# Mutating an antibody Fv against an ArnR1-like winged helix-turn-helix protein

The binder covers a mostly helical surface where aromatic and aliphatic side chains lie among charged ones. This surface belongs to an ArnR1-like winged helix-turn-helix domain-containing protein from the TACK group.

Target sequence: MARIKRSRIELYADVLNALRVHHEGCRITKLSYGANMPVDRIKKTVDELISHGLIARRTDDAGIYVLTVRGWDFLEAF

Starting antibody Fv: VH: EVQLVESGGGLVQPGGSLRLSCEASEITLSGKYMNWVRQAPGKGLEWVSIIFDIDLTSYADSVKGRFTISRDNSKNTMYLQMNSLRAEDTAVYYCARLRSRGELDFWGQGTLVTVSS VL: QSVLTQPPSVSAAPGQKVTISCSGSSSNIGSKSVSWYQQLPGTAPKLLIYDNNKRASGIPDRFSGSKSGTSATLGITGLQTGDEADYYCGTNDRSIGGYVFGGGTKLTVL

Predicted starting complex, target first:
């Protein structure tokens, strides 16, 4: 029985969707649960999303991640 | 005025290849979500592919593995490379821009691809 | 079959009104904004309605849109012979990771 792996675009969408439901943003452990990823993988995925400008660290608390306008736009188009 | 102009359509044999182009004017394609949509003669609209602003791509199941969407920002042009063409790929191919609320607000006039022996 | 379901045709007399339905699922209409497109014979599609109920630039207010649950509706009042066209609903679909259309509705003005 083959396990279905998520593509890179699907992994991005799952992280962004986990953030969409949390207006004030999320810490990494909540994102790990919401996107169904181990913490080490979600940390790498979050770094990629930041580099693409789809999420950001919250200005008043860098341990909290938030969607950017571009991140919302991506989620609407996916 | 914004214009999208498709080109590269034509007659091709089954199993052949074709590359479509979509050249934009009065807008830049960089950072835009661009789509290919096709319409077989007498049929409805069928989404084919999207390229996102970060150059990730997605495809309809019917074309996965055969078609590749790409863009060249220096030429303000999007492409659709179509390989292993089949008769059911016969259609008018449109390029269209997707806006943030899921609207395809600008469409080209289309280019006809005919796949026939 | 199309991902979104539309009636294949509708008709009414000039001056009357029609509605065109579009039925989808939670992965598209239920979670995404709906757009409507008009395709006049021999032409490319043109955006009519976006974000469920907003008219595109230059579209008269006799065209309207609405959404409820996993369904959307296009309304056209004061029908004119120039409204004869094919009408498509469209929206993003998260399970496909792309865009989806209805099968189209041919409007005849009798």

Binder residues carry H: for the heavy chain or L: for the light chain and are numbered sequentially along each chain, rather than by an antibody scheme. Residues without a prefix are the target's. All structures, and all effects of mutations on binding, are computed rather than measured. Each variant is made from and compared with the current lead, initially the starting Fv.

## H:p.Ile54Tyr/H:p.Leu98Glu

H:Ile54 in CDR-H2 rests against Tyr12 and His52, and H:Leu98 in CDR-H3 against Ala77. What happens when they become tyrosine and glutamate?

Result: The pair is predicted to be strongly deleterious. The variant cannot be placed reliably on the target. Crowding by the ring or burial of the charge could be responsible.

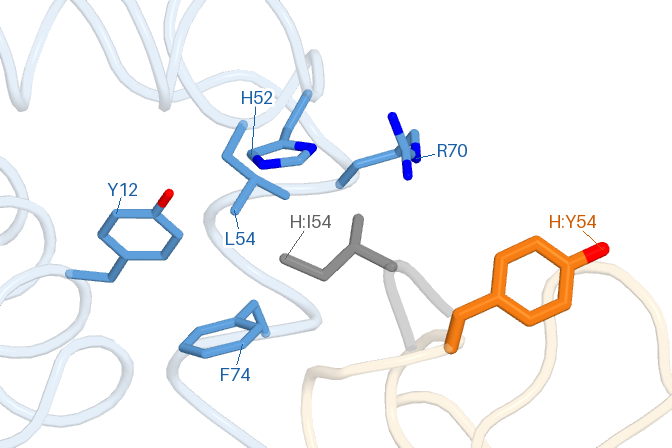
H:p.Ile54Tyr is laid onto the earlier pose near Tyr12 and His52, with the old side chain gray, the new one orange and target residues blue. In every panel, a dashed line is a polar contact in that particular model; the text counts only contacts that most of the models share.

## L:p.Asn92Leu

L:Asn92 in CDR-L3 hydrogen-bonds to the Glu76 backbone and lies against Glu76 and Ala77. How does the similarly sized leucine fare?

Result: Leucine is predicted to weaken binding. Its contacts are uncertain, but its side chain cannot form the amide's hydrogen bond, a likely cost.

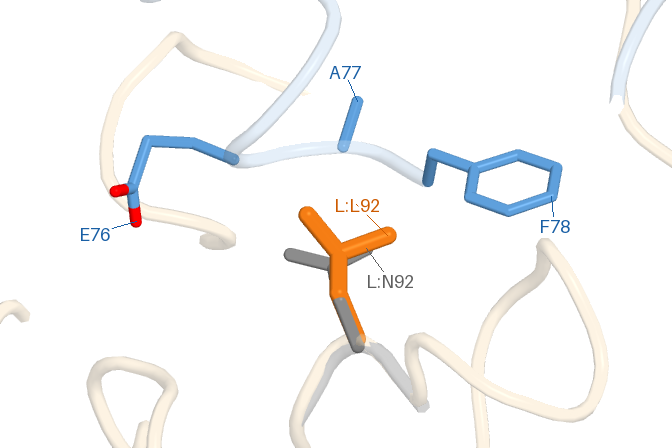
L:p.Asn92Leu is overlaid on the earlier pose beside Glu76, Ala77 and Phe78.

## H:p.Asp53Ile

H:Asp53 in CDR-H2 forms a salt bridge with Arg70. What does isoleucine do here?

Result: Predicted binding weakens sharply. No dependable structure emerges, though removing the charge that pairs with Arg70 is a plausible cause.

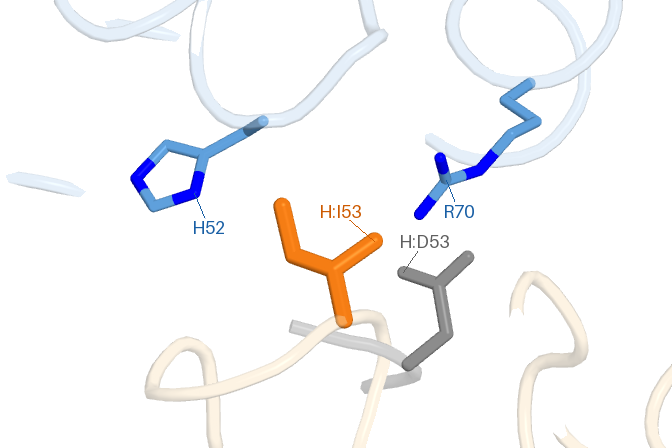
H:p.Asp53Ile is shown with His52 and Arg70.

## H:p.Ser30Lys/H:p.Ile54Thr

H:Ser30 in CDR-H1 has no consistent target contact, while H:Ile54 meets Tyr12 and His52. What follows from lysine and threonine, respectively?

Result: Predicted to be beneficial, this variant becomes the current lead. H:Lys30 has no steady partner, and H:Thr54 only grazes His52. Backbone hydrogen bonds appear from H:Gly31 and H:Phe52 to Arg70 and from H:Asp55 to Arg8. H:Tyr33 loses its Phe74 hydrogen bond and Ala77 contact, and H:Phe52 leaves Ile9. The gain may reflect resettled loops, and neither mutation can be credited alone.

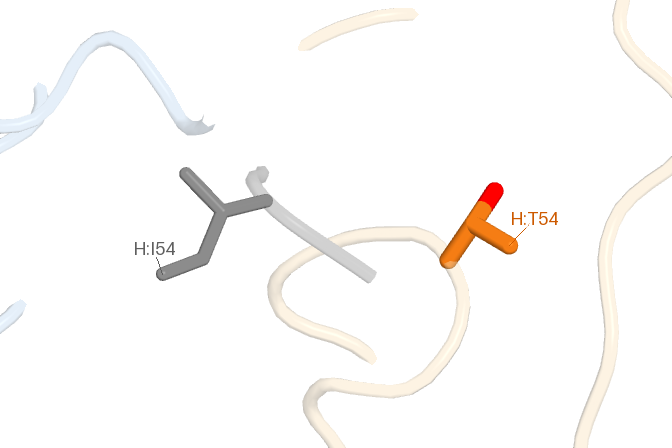
H:p.Ile54Thr is shown with the old binder laid onto the new pose and no target residue near enough to draw.

## H:p.Asp55Tyr

H:Asp55 in CDR-H2 now bonds to Arg8 through its backbone. Does a change to tyrosine matter?

Result: The mutation is predicted to be highly deleterious, and the binding geometry is unresolved. Aspartate may support the loop's shape or complement the nearby arginine's charge.

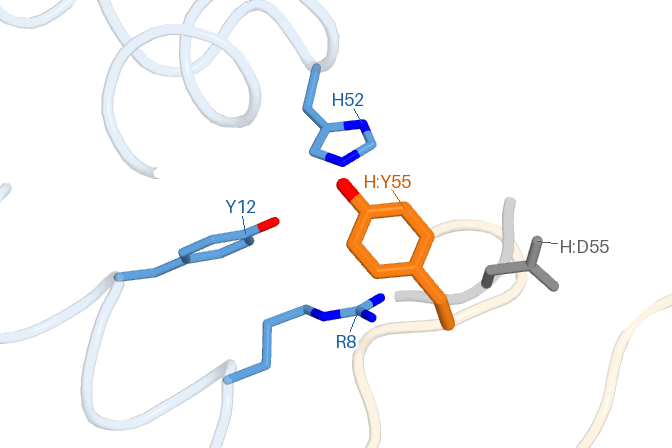
H:p.Asp55Tyr appears with Arg8, Tyr12 and His52.

## L:p.Arg94Tyr/L:p.Gly97Ile

In CDR-L3, L:Arg94 leans on Phe78, and L:Gly97 brushes Ala77 and Phe78. How do tyrosine and isoleucine compare?

Result: Together they are predicted to weaken binding. L:Ile97 reaches Ile9, Glu10 and Phe78, and H:Phe52 regains Ile9, but L:Tyr94 scarcely meets Phe78. The added packing may not repay the loss of arginine's contact or glycine's flexibility.

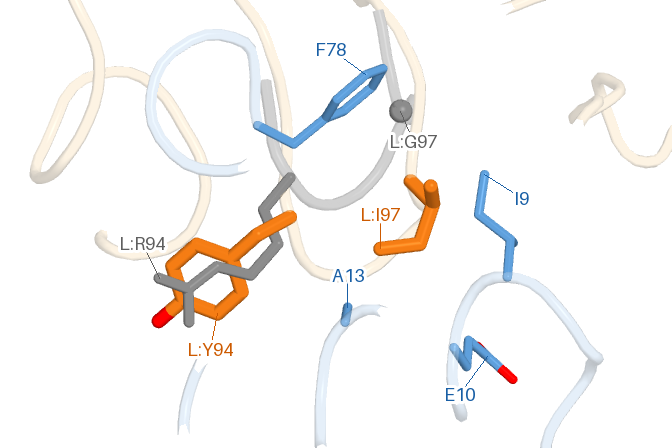
L:p.Arg94Tyr/L:p.Gly97Ile is shown with Ile9, Glu10, Ala13 and Phe78.

## H:p.Asp53Ser/H:p.Thr54Glu

In the current lead, H:Asp53 touches and hydrogen-bonds to His52, which H:Thr54 grazes. What if serine and glutamate move the negative charge one position along?

Result: The change is predicted to be deleterious. H:Ser53 keeps the hydrogen bond without the packing, and H:Glu54 finds no stable partner. H:Phe52 gains Phe78 while H:Leu98 loses Ala77. The relocated acid seems a poor substitute.

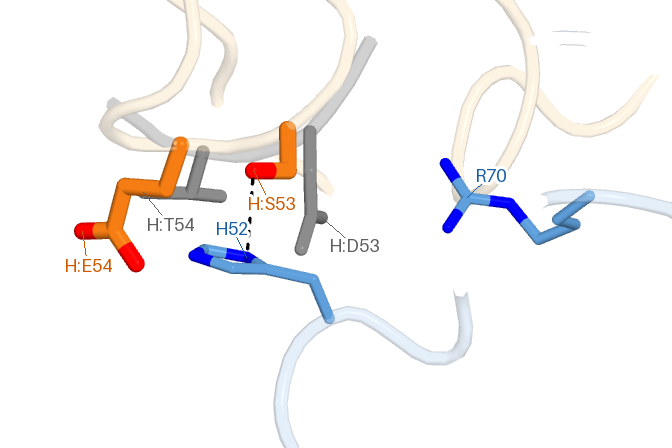
H:p.Asp53Ser/H:p.Thr54Glu appears beside His52 and Arg70.

## H:p.Tyr33Lys/L:p.Ser33Ala

H:Tyr33 in CDR-H1 bonds to the Arg70 backbone and lies against Asp73 and Phe74. L:Ser33 in CDR-L1 makes a backbone hydrogen bond to Glu76. What do lysine and alanine bring?

Result: Binding is predicted to weaken greatly. H:Lys33 forms a salt bridge with Asp73 and contacts Ala77, while L:Ala33 disengages. H:Gly31 and H:Phe52 lose their bonds to Arg70, and H:Leu56 leaves Phe74. The new charge pair apparently cannot offset these losses.

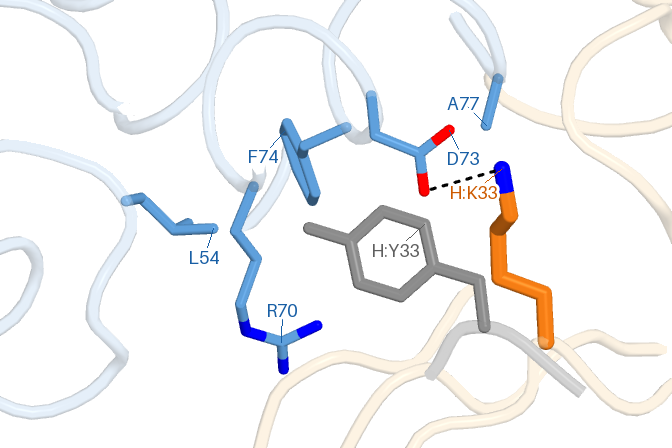
H:p.Tyr33Lys is shown among Arg70, Asp73, Phe74 and Ala77.

## H:p.Phe52Leu

H:Phe52 in CDR-H2 covers Phe74 and Ala77, and its backbone bonds to Arg70. What is the effect of leucine?

Result: The mutation is predicted to be about neutral, so the current lead stays. H:Leu52 rests against Arg70, H:Tyr33 recovers Ala77 and its Phe74 hydrogen bond, and H:Ile50 reaches Phe78. These gains seem to balance losses that include the hydrogen bonds from H:Gly31 to Arg70 and L:Lys32 to Phe78.

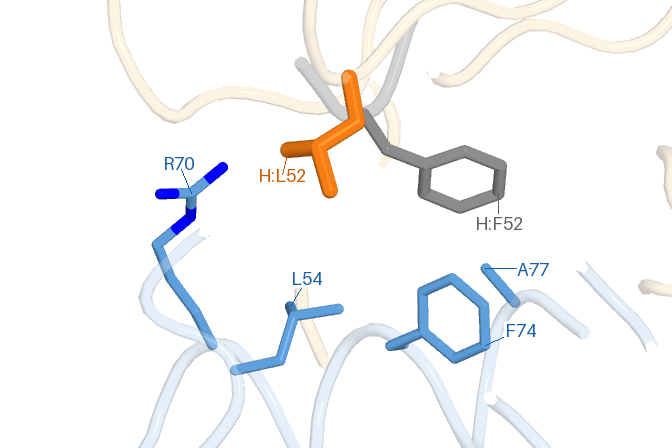
H:p.Phe52Leu appears with Leu54, Arg70, Phe74 and Ala77.

## L:p.Asn92Met

L:Asn92 still contacts Glu76 and Ala77 and bonds to the Glu76 backbone. How does a flexible methionine fare?

Result: Methionine is predicted to be deleterious. It lies against Ala77 and Phe78 without the hydrogen bond. Among other shifts, H:Arg101 gains a salt bridge to Glu76 and H:Tyr33 loses Asp73. As with leucine, the missing amide probably matters.

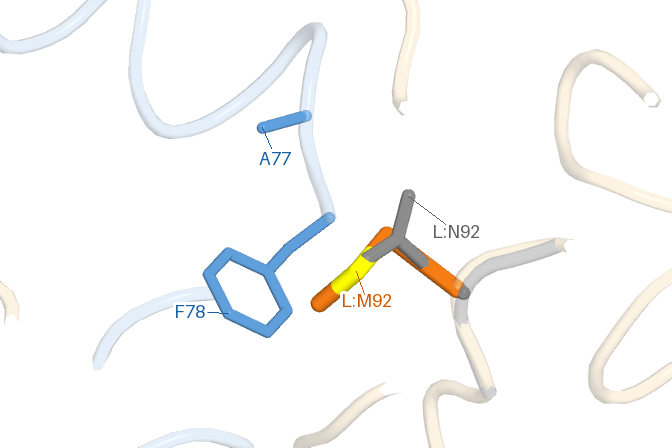
L:p.Asn92Met is shown near Ala77 and Phe78, with the old binder laid onto the new pose.

## H:p.Ser100Arg/L:p.Gly97Leu

H:Ser100 in CDR-H3 skims Asp73 and Glu76, as L:Gly97 does Ala77 and Phe78. What comes of enlarging them to arginine and leucine?

Result: The prediction is weaker binding. H:Arg100 merely brushes Glu76, while L:Leu97 meets Glu10, Ala13 and Phe78. Packing grows elsewhere, but H:Gly31, H:Tyr33 and H:Phe52 lose their bonds to Arg70. Bulk replacing L:Gly97 may shift the binder, though no variant isolates this.

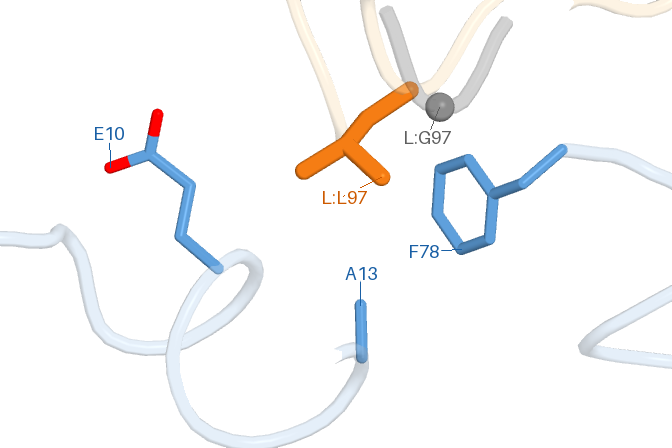
L:p.Gly97Leu appears with Glu10, Ala13 and Phe78, with the old binder overlaid on the new pose.

## H:p.Phe52Gln

The H:Phe52 ring sits against Phe74 and Ala77, with its backbone bonded to Arg70. What happens with glutamine?

Result: Glutamine is predicted to be severely deleterious. With no trustworthy placement, contacts offer no explanation. A long polar side chain might be stranded against the nonpolar surface.

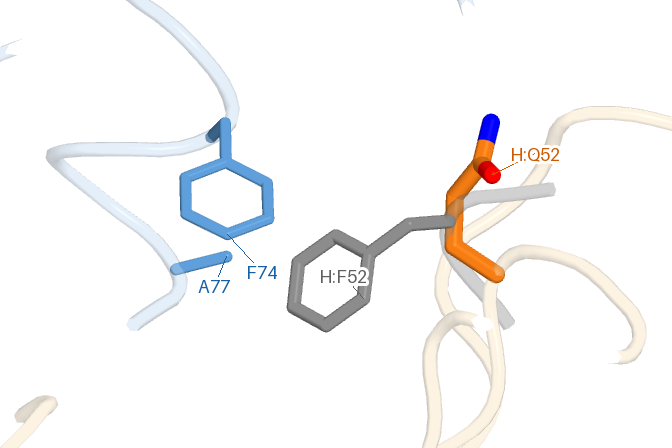
H:p.Phe52Gln is shown beside Phe74 and Ala77.

## H:p.Tyr33Arg

H:Tyr33 contacts Asp73 and Phe74 and bonds to the Arg70 backbone. How does arginine suit this partly acidic site?

Result: It is predicted to weaken binding drastically, and the complex is poorly defined. Taken with the lysine variant, this suggests that the ring's fit matters more than a positive charge near Asp73.

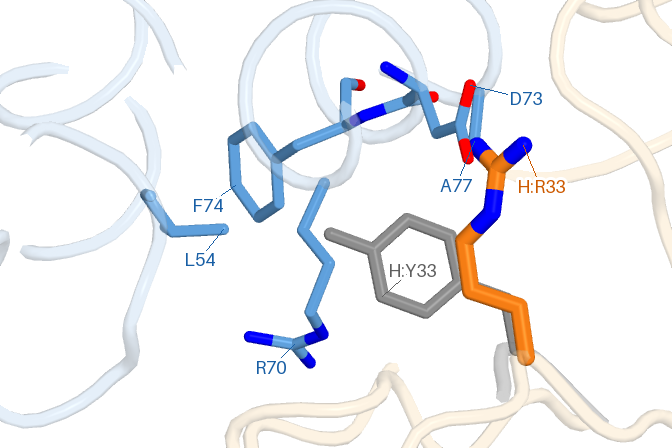
H:p.Tyr33Arg is laid onto the earlier pose among Arg70, Asp73, Phe74 and Ala77.

## H:p.Phe52Ser

H:Phe52 retains its contacts with Phe74 and Ala77 and its backbone bond to Arg70. What happens with serine?

Result: Serine is predicted to strengthen binding and joins the current lead. H:Ser52 only brushes Phe78, but H:Tyr33 gains Ala77 and Phe78, and H:Ile50 also reaches Phe78. H:Gly31 and H:Tyr33 give up their Arg70 bonds, and H:Tyr33 leaves Asp73. A small residue may let its neighbours close in, with less bulk than leucine and less polar surface to bury than glutamine.

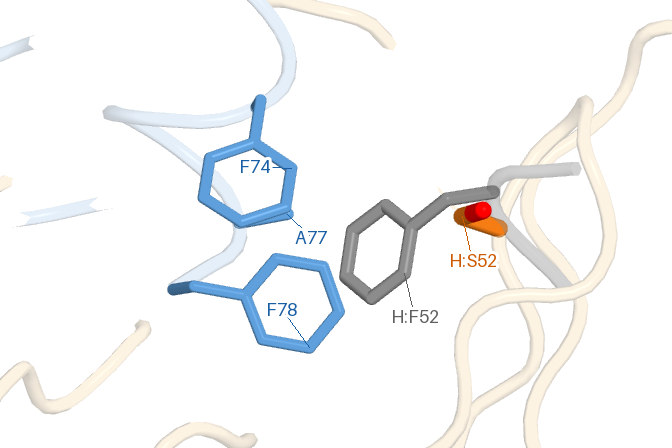
H:p.Phe52Ser appears with Phe74, Ala77 and Phe78.

## H:p.Thr54Ile

H:Thr54 now touches and hydrogen-bonds to His52. What does returning to isoleucine do?

Result: The reversion is predicted to be beneficial and is carried forward. H:Ile54 spans Tyr12 and His52, H:Tyr33 regains Asp73 and its Phe74 backbone bond, and H:Ser52 settles against Phe78, although H:Leu56 leaves His52. In this setting, broader nonpolar contact seems worth more than threonine's hydrogen bond.

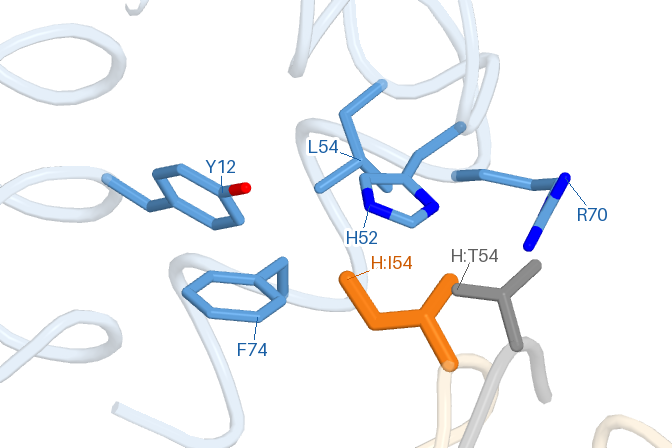
H:p.Thr54Ile is shown with Tyr12, His52, Leu54, Arg70 and Phe74.

## H:p.Arg101Tyr/L:p.Lys32Asn

H:Arg101 in CDR-H3 grazes Glu76, and L:Lys32 in CDR-L1 bonds to the Leu75 backbone. How do tyrosine and asparagine compare?

Result: Much weaker binding is predicted, with no reliable view of the contacts. Both mutations remove positive charge near Glu76, and asparagine may be too short to reach Leu75.

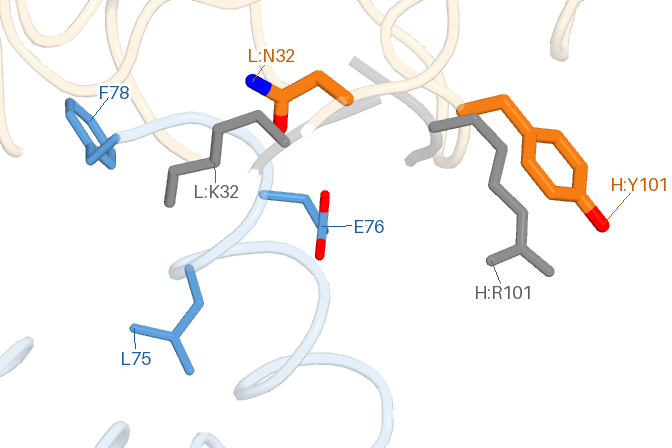
H:p.Arg101Tyr/L:p.Lys32Asn appears beside Leu75, Glu76 and Phe78.

## H:p.Leu98Ser/L:p.Ser33Asp

H:Leu98 rests against Ala77, and the L:Ser33 backbone bonds to Glu76. What follows from serine and aspartate, respectively?

Result: This pair is predicted to be strongly deleterious, leaving the binder's position uncertain. Lost nonpolar cover on Ala77, repulsion from Glu76, or both could explain it.

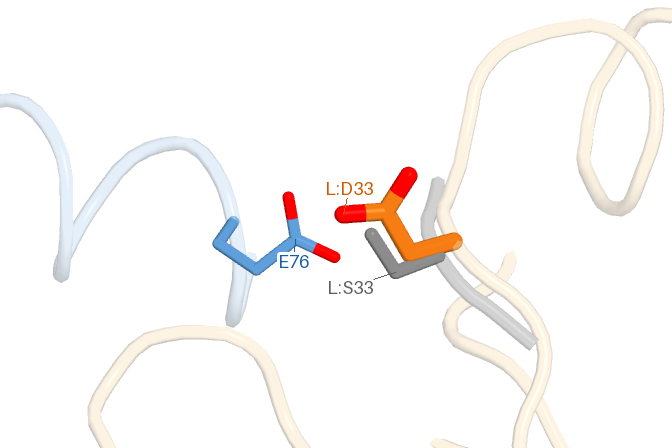
L:p.Ser33Asp is overlaid on the earlier pose beside Glu76.

## The resulting design and what the target wants

The best design overall carries H:p.Ser30Lys/H:p.Phe52Ser and is predicted to bind far more strongly than the start. The lysine is never tested alone, so its share is unclear.

Final sequences: VH: EVQLVESGGGLVQPGGSLRLSCEASEITLKGKYMNWVRQAPGKGLEWVSIISDIDLTSYADSVKGRFTISRDNSKNTMYLQMNSLRAEDTAVYYCARLRSRGELDFWGQGTLVTVSS VL: QSVLTQPPSVSAAPGQKVTISCSGSSSNIGSKSVSWYQQLPGTAPKLLIYDNNKRASGIPDRFSGSKSGTSATLGITGLQTGDEADYYCGTNDRSIGGYVFGGGTKLTVL

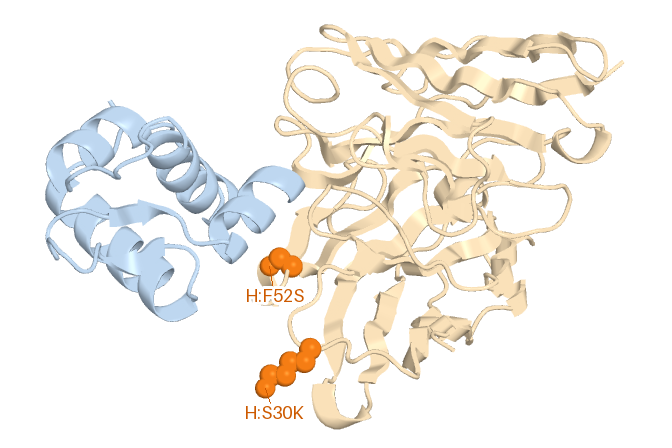
The final complex shows the target in pale blue and the binder in pale orange, with the side chains of H:p.Ser30Lys/H:p.Phe52Ser as orange spheres.

The predictions favor a largely nonpolar heavy-chain core. The aromatic H:Tyr33 lies over Asp73 and Ala77 and bonds to the Phe74 backbone. Aliphatic side chains supply much of the rest: H:Ile50 on Phe78, H:Ile54 on Tyr12 and His52, H:Leu56 on Arg8, Ile9, Tyr12 and Phe74, and H:Leu98 on Ala77. Among them, the small H:Ser52 is preferred to a ring.

The favored polar contacts are a salt bridge from the acidic H:Asp53 to Arg70 and hydrogen bonds from L:Lys32 to Leu75 and from L:Ser33 and the amide-bearing L:Asn92 to Glu76.

The predictions argue against basic replacements for H:Tyr33, glutamine in place of H:Ser52, and hydrophobic replacements for H:Asp53, H:Asp55 or L:Asn92. On the less certain evidence of paired mutations, they also discourage making H:Leu98 polar, enlarging L:Gly97, and making the binder more negative near Glu76.